# Mutations in a minibinder against a DUF3461 protein

The target was a DUF3461 domain-containing protein from Pseudomonadota: MSALQSLGVKSLGNIDHYTVRSERDFDVLKIYHRREKGDLFQKSEKFKFHRSIKPQKDFSSDDYRQVSEVSPMLVKVMDELDTITQKDFVERNAKETILSDLRHLEKVVANKVAEIEQQLEKL

The starting design was an 87-residue minibinder: MSLEALALLRRFLIQHGAREYEERAEDGVLTIRYRLRRPFPGLARALGAEDDDRGDPVLRFDPDNAEHRRRFTPAALARAFARYRAR

Predicted structure:
């Protein structure tokens, strides 16, 4: 069961986008569904995620300070929303990332070949 | 944009600064609109954001755009975030 299903989202196939509004102690996720023909307004669902207060060491003063952290469940839900609503972007971005890694590897290999060729010339 | 860079951007905006955060994608282009609790134009400039009709910064990332790819590396984001934290 996905995080979105556990949250009780009613229609996973019709999600358009989402927003997050941060309050002091919690974040409000609002999931907007695509408008159906004839609808006057875009339907949405709201979900509330409480933040946890965590001490974080302040390296400059030996003191701890309280930091509110985003709920891990909200992070999981956002990851799933990205997968569902942004499939074309995710695919294009992954292709670019693979190409960037390939370009880096080509550079590393070329540098190593040049080093080996120099070593051979010294013989 | 690497998955690390995207996660850094989302986490930073929601965790540390944004009162509002909106993410959507159309035609393979990622659009992020945000509104900080305290406006800081320096962050918007560092991220290359443009204002929408309401004055909110909007980031656009097109994977096919080389300028966008340079702007949204983990290193570039870390520099932008460091400037925000120093204010």
């Amino acid at each position: 069961m996905s995080a979105l299903q556990s949250l009780g989202v009613k229609s996973l196939g019709n999600i358009d986008h989402y927003t997050v509004r941060s309050e002091r102690d919690f974040d409000v996720l609002k999931i907007y569904h695509r408008r159906e023909k004839g609808d006057l307004f875009q339907k949405s669902e709201k979900f509330k995620f409480h933040r946890s207060i965590k001490p974080q060491k302040d390296f400059s003063s030996d003191d701890y300070r309280q930091v509110s952290e985003v709920s891990p469940m909200l992070v999981k839900v956002m990851d799933e929303l990205d997968t569902i609503t942004q499939k074309d972007f995710v695919e294009r971005n992954a292709k670019e990332t693979i190409l960037s890694d390939l370009r880096h590897l080509e550079k590393v290999v070329a540098n190593k070949v040049a080093e080996i060729e120099q070593q051979l010339e010294k013989l | 944009m690497s998955l690390e860079a995207l996660a850094l951007l989302r986490r930073f905006l929601i965790q540390h600064g944004a009162r509002e955060y909106e993410e959507r994608a159309e035609d393979g282009v990622l659009t992020i609109r945000y509104r900080l609790r305290r406006p800081f134009p320096g962050l918007a400039r560092a991220l290359g954001a443009e204002d929408d009709d309401r004055g909110d910064p909007v980031l656009r990332f097109d994977p096919d755009n080389a300028e966008h790819r340079r702007r949204f590396t983990p290193a570039a984001l870390a520099r932008a975030f460091a400037r925000y934290r120093a204010r």

The site combined a target strand, D16 to S22, with a helical surface running from V75 to E96 and the loop residues R51 and V70. The binder paired its first strand with the target's and set its first helix against M78, D79 and D82. All structures and binding outcomes here were computed, not measured.

Each candidate was made from the best design so far, the incumbent, and its mutations were carried forward only if it ranked better.

## I14F

In the binder's first helix, I14 rested against target M78 and made a backbone hydrogen bond to R51. With phenylalanine there, predicted binding was essentially unchanged. The ring kept both contacts and reached target V20 and V70, but binder E22 lost hold of H17, perhaps offsetting the gain.

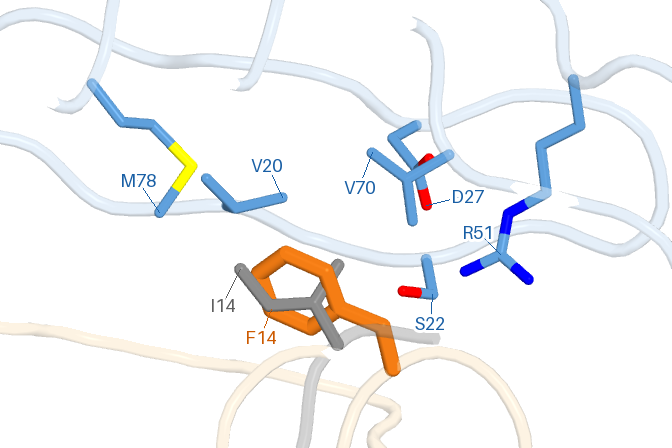
I14F near target V20, V70 and M78, with the old side chain gray, the new one orange and target residues blue. The close-ups each come from a single predicted structure, whose polar contacts are dashed; some don't hold up in repeat predictions, and the text doesn't count them.

## I14A

The same isoleucine, beside target M78, was cut back to alanine. Predicted affinity decreased sharply, and the binder could not be placed reliably. A methyl group was probably too small for this hydrophobic patch.

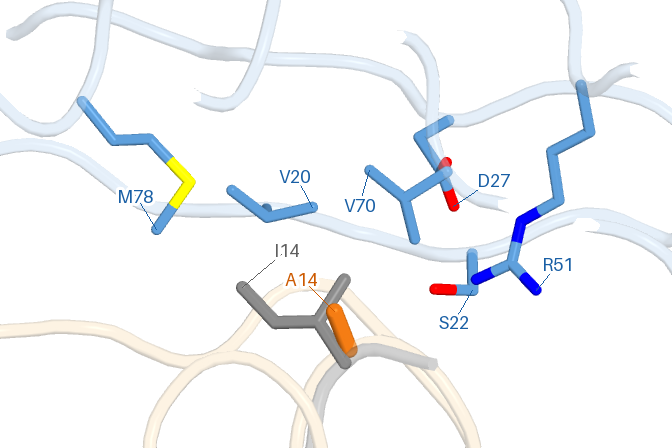
I14A laid onto the incumbent's pose, near target V20, V70 and M78.

## Q15S

Next along the helix, Q15 hydrogen-bonded with target R51, S68 and V70. The serine candidate ranked about level. Its shorter side chain only grazed those residues, suggesting that the glutamine's bonds contributed little.

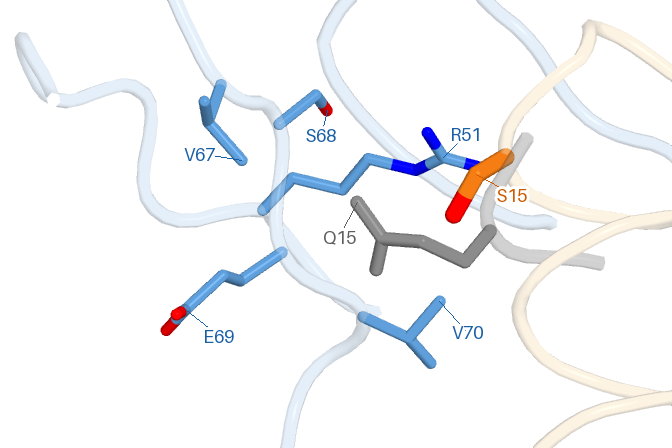
Q15S beside target R51, S68 and V70.

## Y21P

Proline replaced Y21, whose backbone paired the binder's first strand with target V20. The predicted effect was strongly negative, and no dependable pose emerged. Proline lacks an amide hydrogen and restricts the backbone, so it likely disrupted strand pairing.

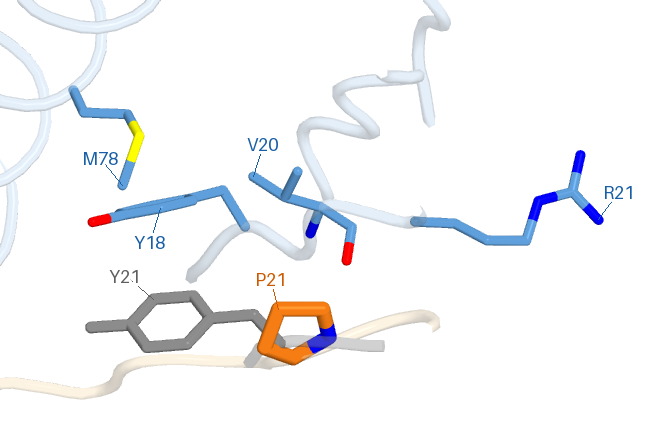
Y21P laid onto the incumbent's pose, near target Y18, V20 and M78.

## R37S

Binder loop residue R37 hydrogen-bonded to the backbone of target S22, though it lay near the similarly charged R51. Serine was predicted to impair binding. It made no lasting contact, and binder E22 came away from target H17. Those losses may have outweighed any relief from repulsion.

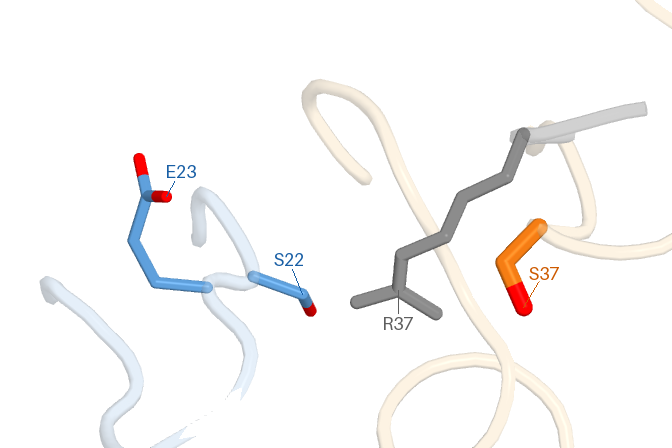
R37S near target S22 and E23.

## R24E and L30V

This candidate changed two binder strand residues: R24, which lay against target H17 and hydrogen-bonded to it, and L30, which touched F89. It ranked far worse and gave no trustworthy pose. A negative charge near target D16, reduced cover for F89, or both could have been responsible.

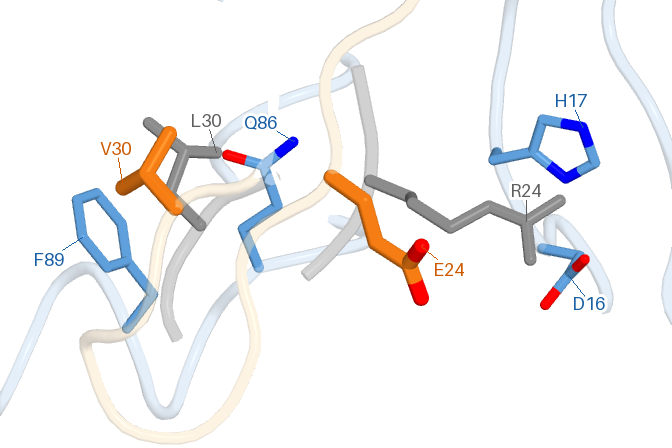
R24E and L30V laid onto the incumbent's pose, near target D16, H17 and F89.

## E23V

On the binder's first strand, E23 hydrogen-bonded to target Y18 and Q86 but sat close to the acidic D82. With valine, predicted affinity increased, and this candidate became the incumbent.

V23 packed against Y18, as did binder Y21, while binder L3 and L6 settled onto D82. Removing a repulsive charge and adding a side chain suited to strands probably more than repaid the lost hydrogen bonds.

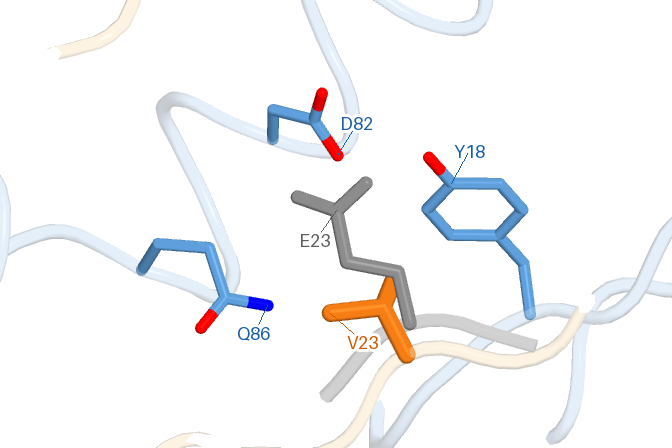
E23V among target Y18, D82 and Q86.

## R10K

In the first helix, R10 leaned on target M78 and formed salt bridges with D79 and D82. Lysine gave weaker predicted binding. It kept both bridges and the M78 contact, so the contacts did not explain the drop, although arginine's broader charged group may span two acids better.

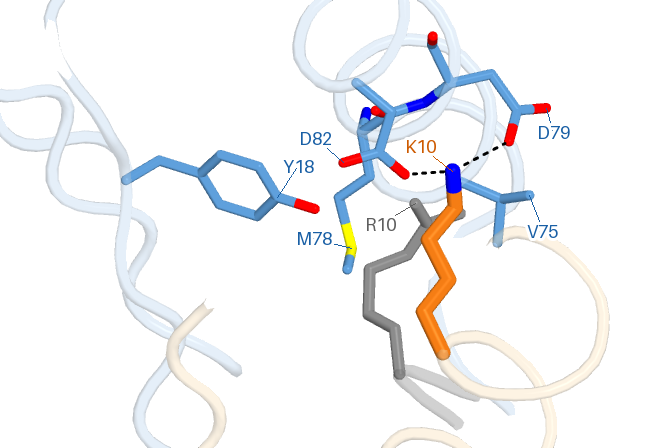
R10K facing target M78, D79 and D82.

## R19E

This mutation reversed the charge of binder R19, a strand residue paired through its backbone with target S22. The predicted effect was neutral. Glutamate preserved the pairing, consistent with a position where the main chain did the work.

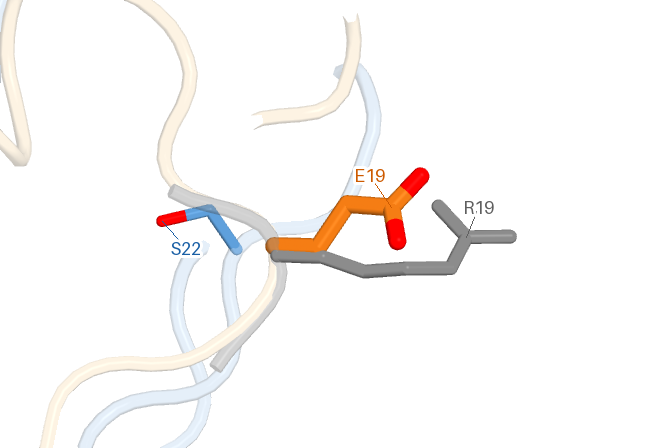
R19E beside target S22.

## S2D

Near the binder's amino terminus, S2 had no consistent target partner. Aspartate left the ranking much as it was. It merely brushed target Q86, probably too peripheral a contact to matter.

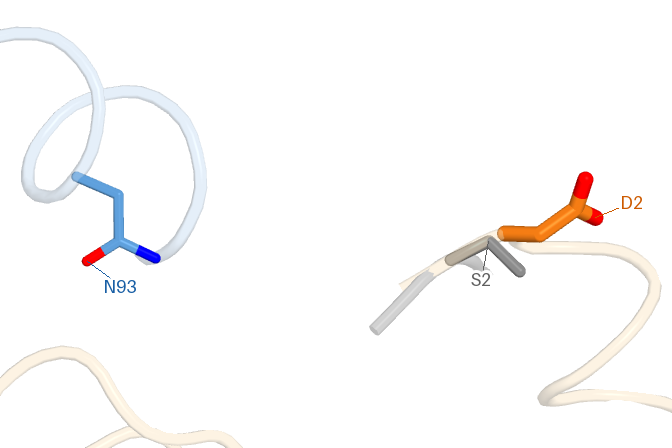
S2D with target N93.

## L3S and E22F

Binder L3, in the first helix, touched target D82, and E22, on the first strand, lay across H17 and T19. Changing them to serine and phenylalanine was predicted to impair binding severely. S3 lost contact, while F22 kept the same neighbors. The missing leucine packing may have mattered, but neither mutation was tested alone.

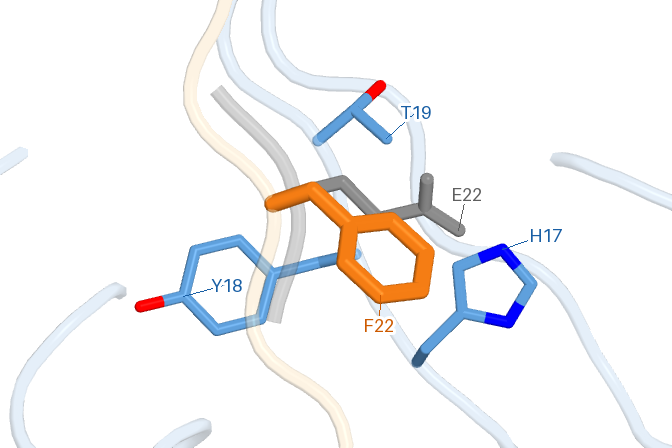
E22F over target H17, Y18 and T19.

## R10E and I14V

Two first-helix residues changed together: R10, which bridged target D79 and D82, and I14, by now touching V20 as well as M78. Predicted binding was far weaker, with no reliable placement. Glutamate facing two aspartates would be expected to repel them, and valine may have underfilled the hydrophobic patch, but their shares could not be separated.

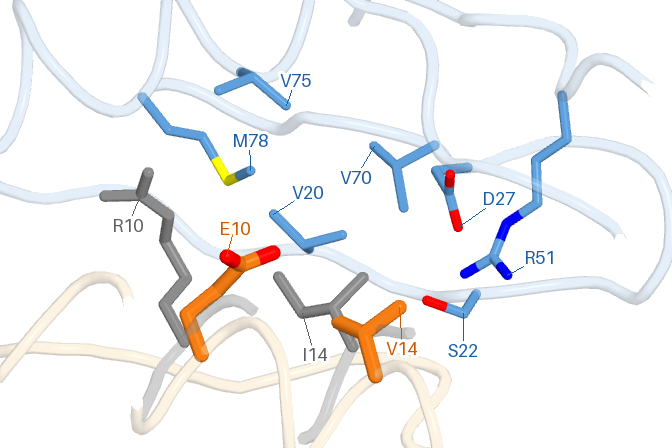
R10E and I14V laid onto the incumbent's pose, near target V20, V70, V75 and M78.

## G28Y

Tyrosine replaced G28, a binder loop residue that skimmed target F89. Predicted affinity held steady. The new ring lay against target R92, a contact at the rim that apparently added little.

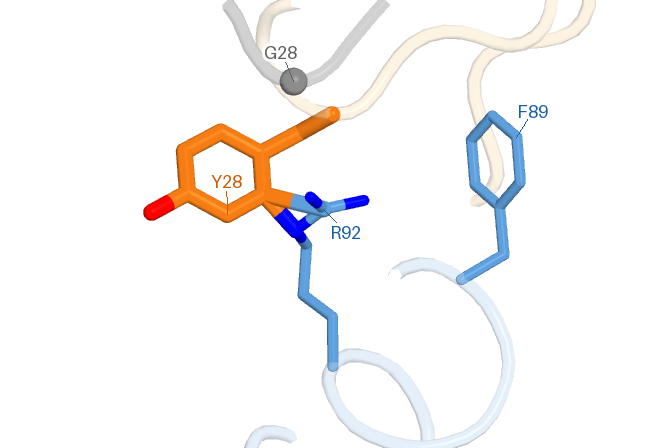
G28Y near target F89 and R92.

## L6F and A78E

L6, in the binder's first helix, rested on target D82, while A78, in its fourth, had no regular contact. The double mutant ranked better and took over as incumbent.

F6 stayed on D82, and E78 remained unengaged. Binder E20 and A25 gained packing on target T19 and Q86, while L3 left D82 and backbone bonds to S22 rearranged. The larger ring may have reseated the binder, though neither mutation could be credited separately.

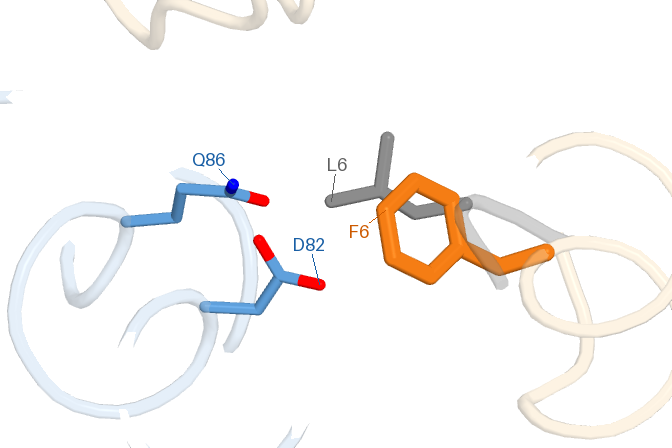
L6F beside target D82 and Q86.

## D27N

Binder loop residue D27, linked to target R92 by a backbone hydrogen bond, became asparagine. Predicted binding hardly moved. N27 kept that bond and added another to target D88, suggesting that the negative charge was dispensable.

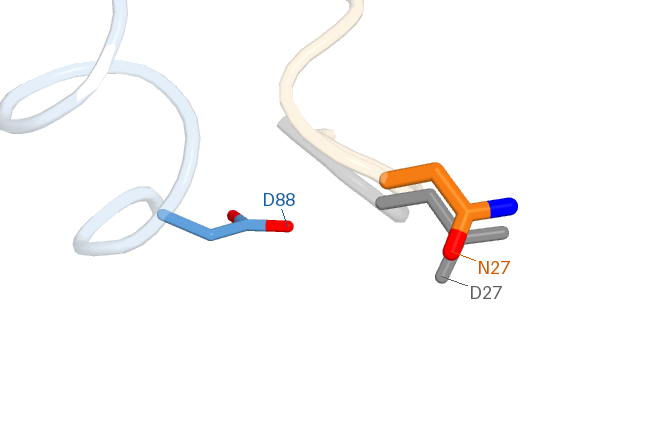
D27N near target D88.

## G17I and G28S

Two binder loop glycines were replaced, G17 at the fringe of target S22 and G28 just reaching D88, F89 and R92. The candidate ranked alongside the incumbent. Neither new side chain engaged firmly, and shifts elsewhere, including a new salt bridge from binder R19 to target E23 and a lost bond to R92, may have balanced out.

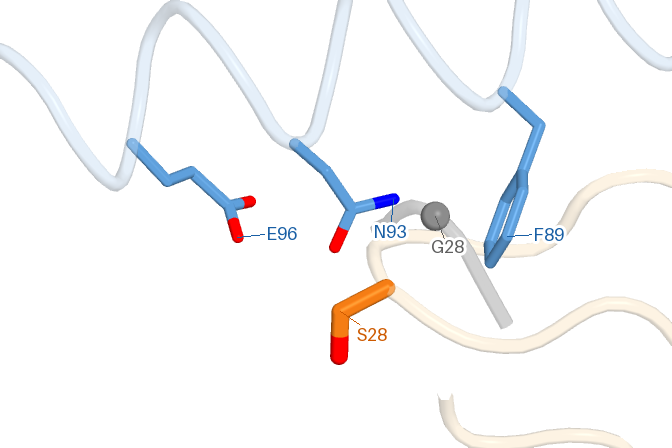
G28S near target F89, N93 and E96, with the old binder laid onto the new pose.

## E20R

On the first strand, E20 lay against target T19 and R21. Reversing its charge had no appreciable predicted effect. Arginine gave up those contacts and scarcely reached V20, but new hydrogen bonds from binder A18 and R37 to target S22 may have compensated.

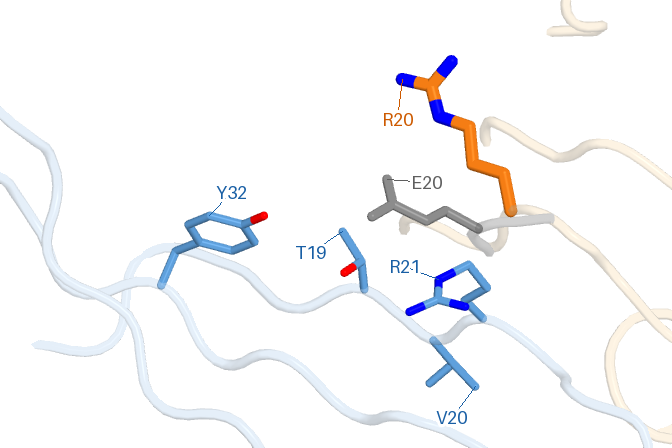
E20R near target T19, V20 and R21.

## I14F on a different background

Phenylalanine again replaced binder I14, which now touched target V20 and M78 and made backbone hydrogen bonds to S22 and R51. The predicted effect was positive, and the mutation was kept.

F14 lost those bonds but spanned V20, V70 and M78, and binder L3 came onto target D82 and T83. The ring had reached the same patch earlier without benefit, so its value probably depended on how the intervening mutations positioned the helix.

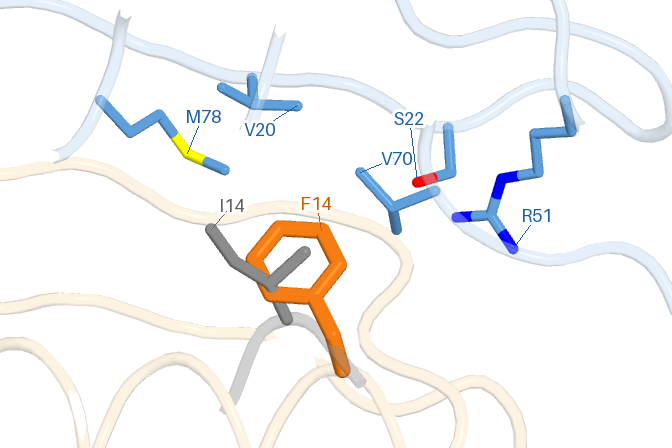
I14F among target V20, V70 and M78, with the old binder laid onto the new pose.

## V23M

Binder V23 met target Y18 through both backbone pairing and side-chain packing. With methionine, predicted affinity decreased, and valine stayed. M23 extended to target D82 and T85, but binder R24 lost its salt bridge to D16 and F61 left F89. The longer side chain may have pushed neighboring parts of the interface apart.

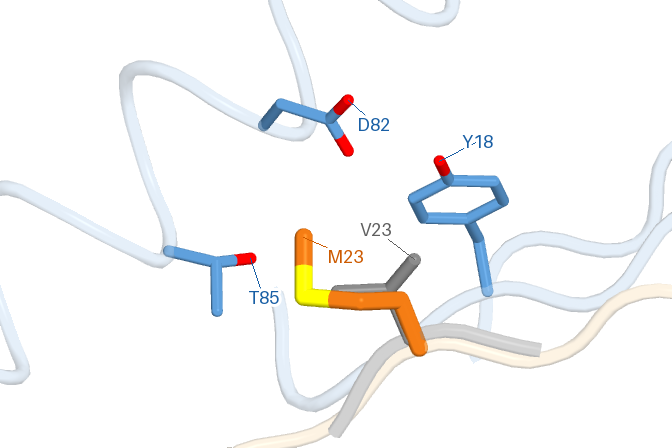
V23M beside target Y18, D82 and T85.

## The resulting design

The best design overall carried L6F, I14F, E23V and A78E: MSLEAFALLRRFLFQHGAREYEVRAEDGVLTIRYRLRRPFPGLARALGAEDDDRGDPVLRFDPDNAEHRRRFTPAALERAFARYRAR

It ranked far better than the start, and its interface was modelled with confidence.

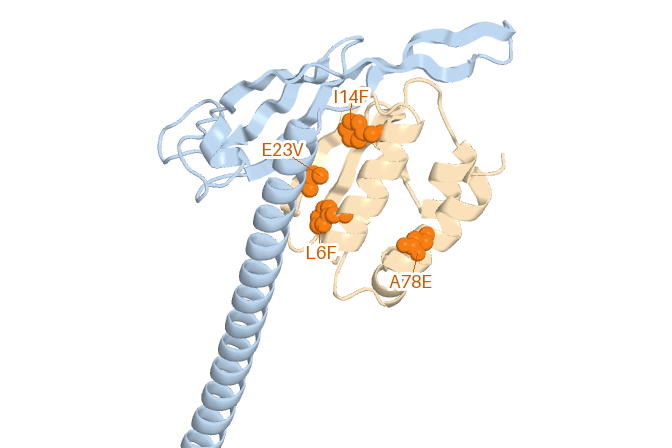
The whole final complex, with the target pale blue, the binder pale orange and side chains that differ from the start as orange spheres.

## What this target asked of a binder

The predictions favored a binder strand whose positions 19, 21 and 23 paired with the backbone of target S22, V20 and Y18. Compact, nonpolar valine suited position 23 better than glutamate or methionine. On the binder's first helix, they favored arginine at 10, facing target D79 and D82, and a large hydrophobic residue at 14, covering V20, V70 and M78. Arginine was also preferred to serine at binder position 37.

The best design also placed L3 and F6 on target D82, E22 and R24 on H17, and L30 on F89, although these positions were changed only in pairs. Binder positions 2, 15, 17, 19, 20, 27 and 28 tolerated the substitutions tried. The predictions argued against proline in the pairing strand, a small side chain at 14 and, probably, negative charge facing the target's aspartates.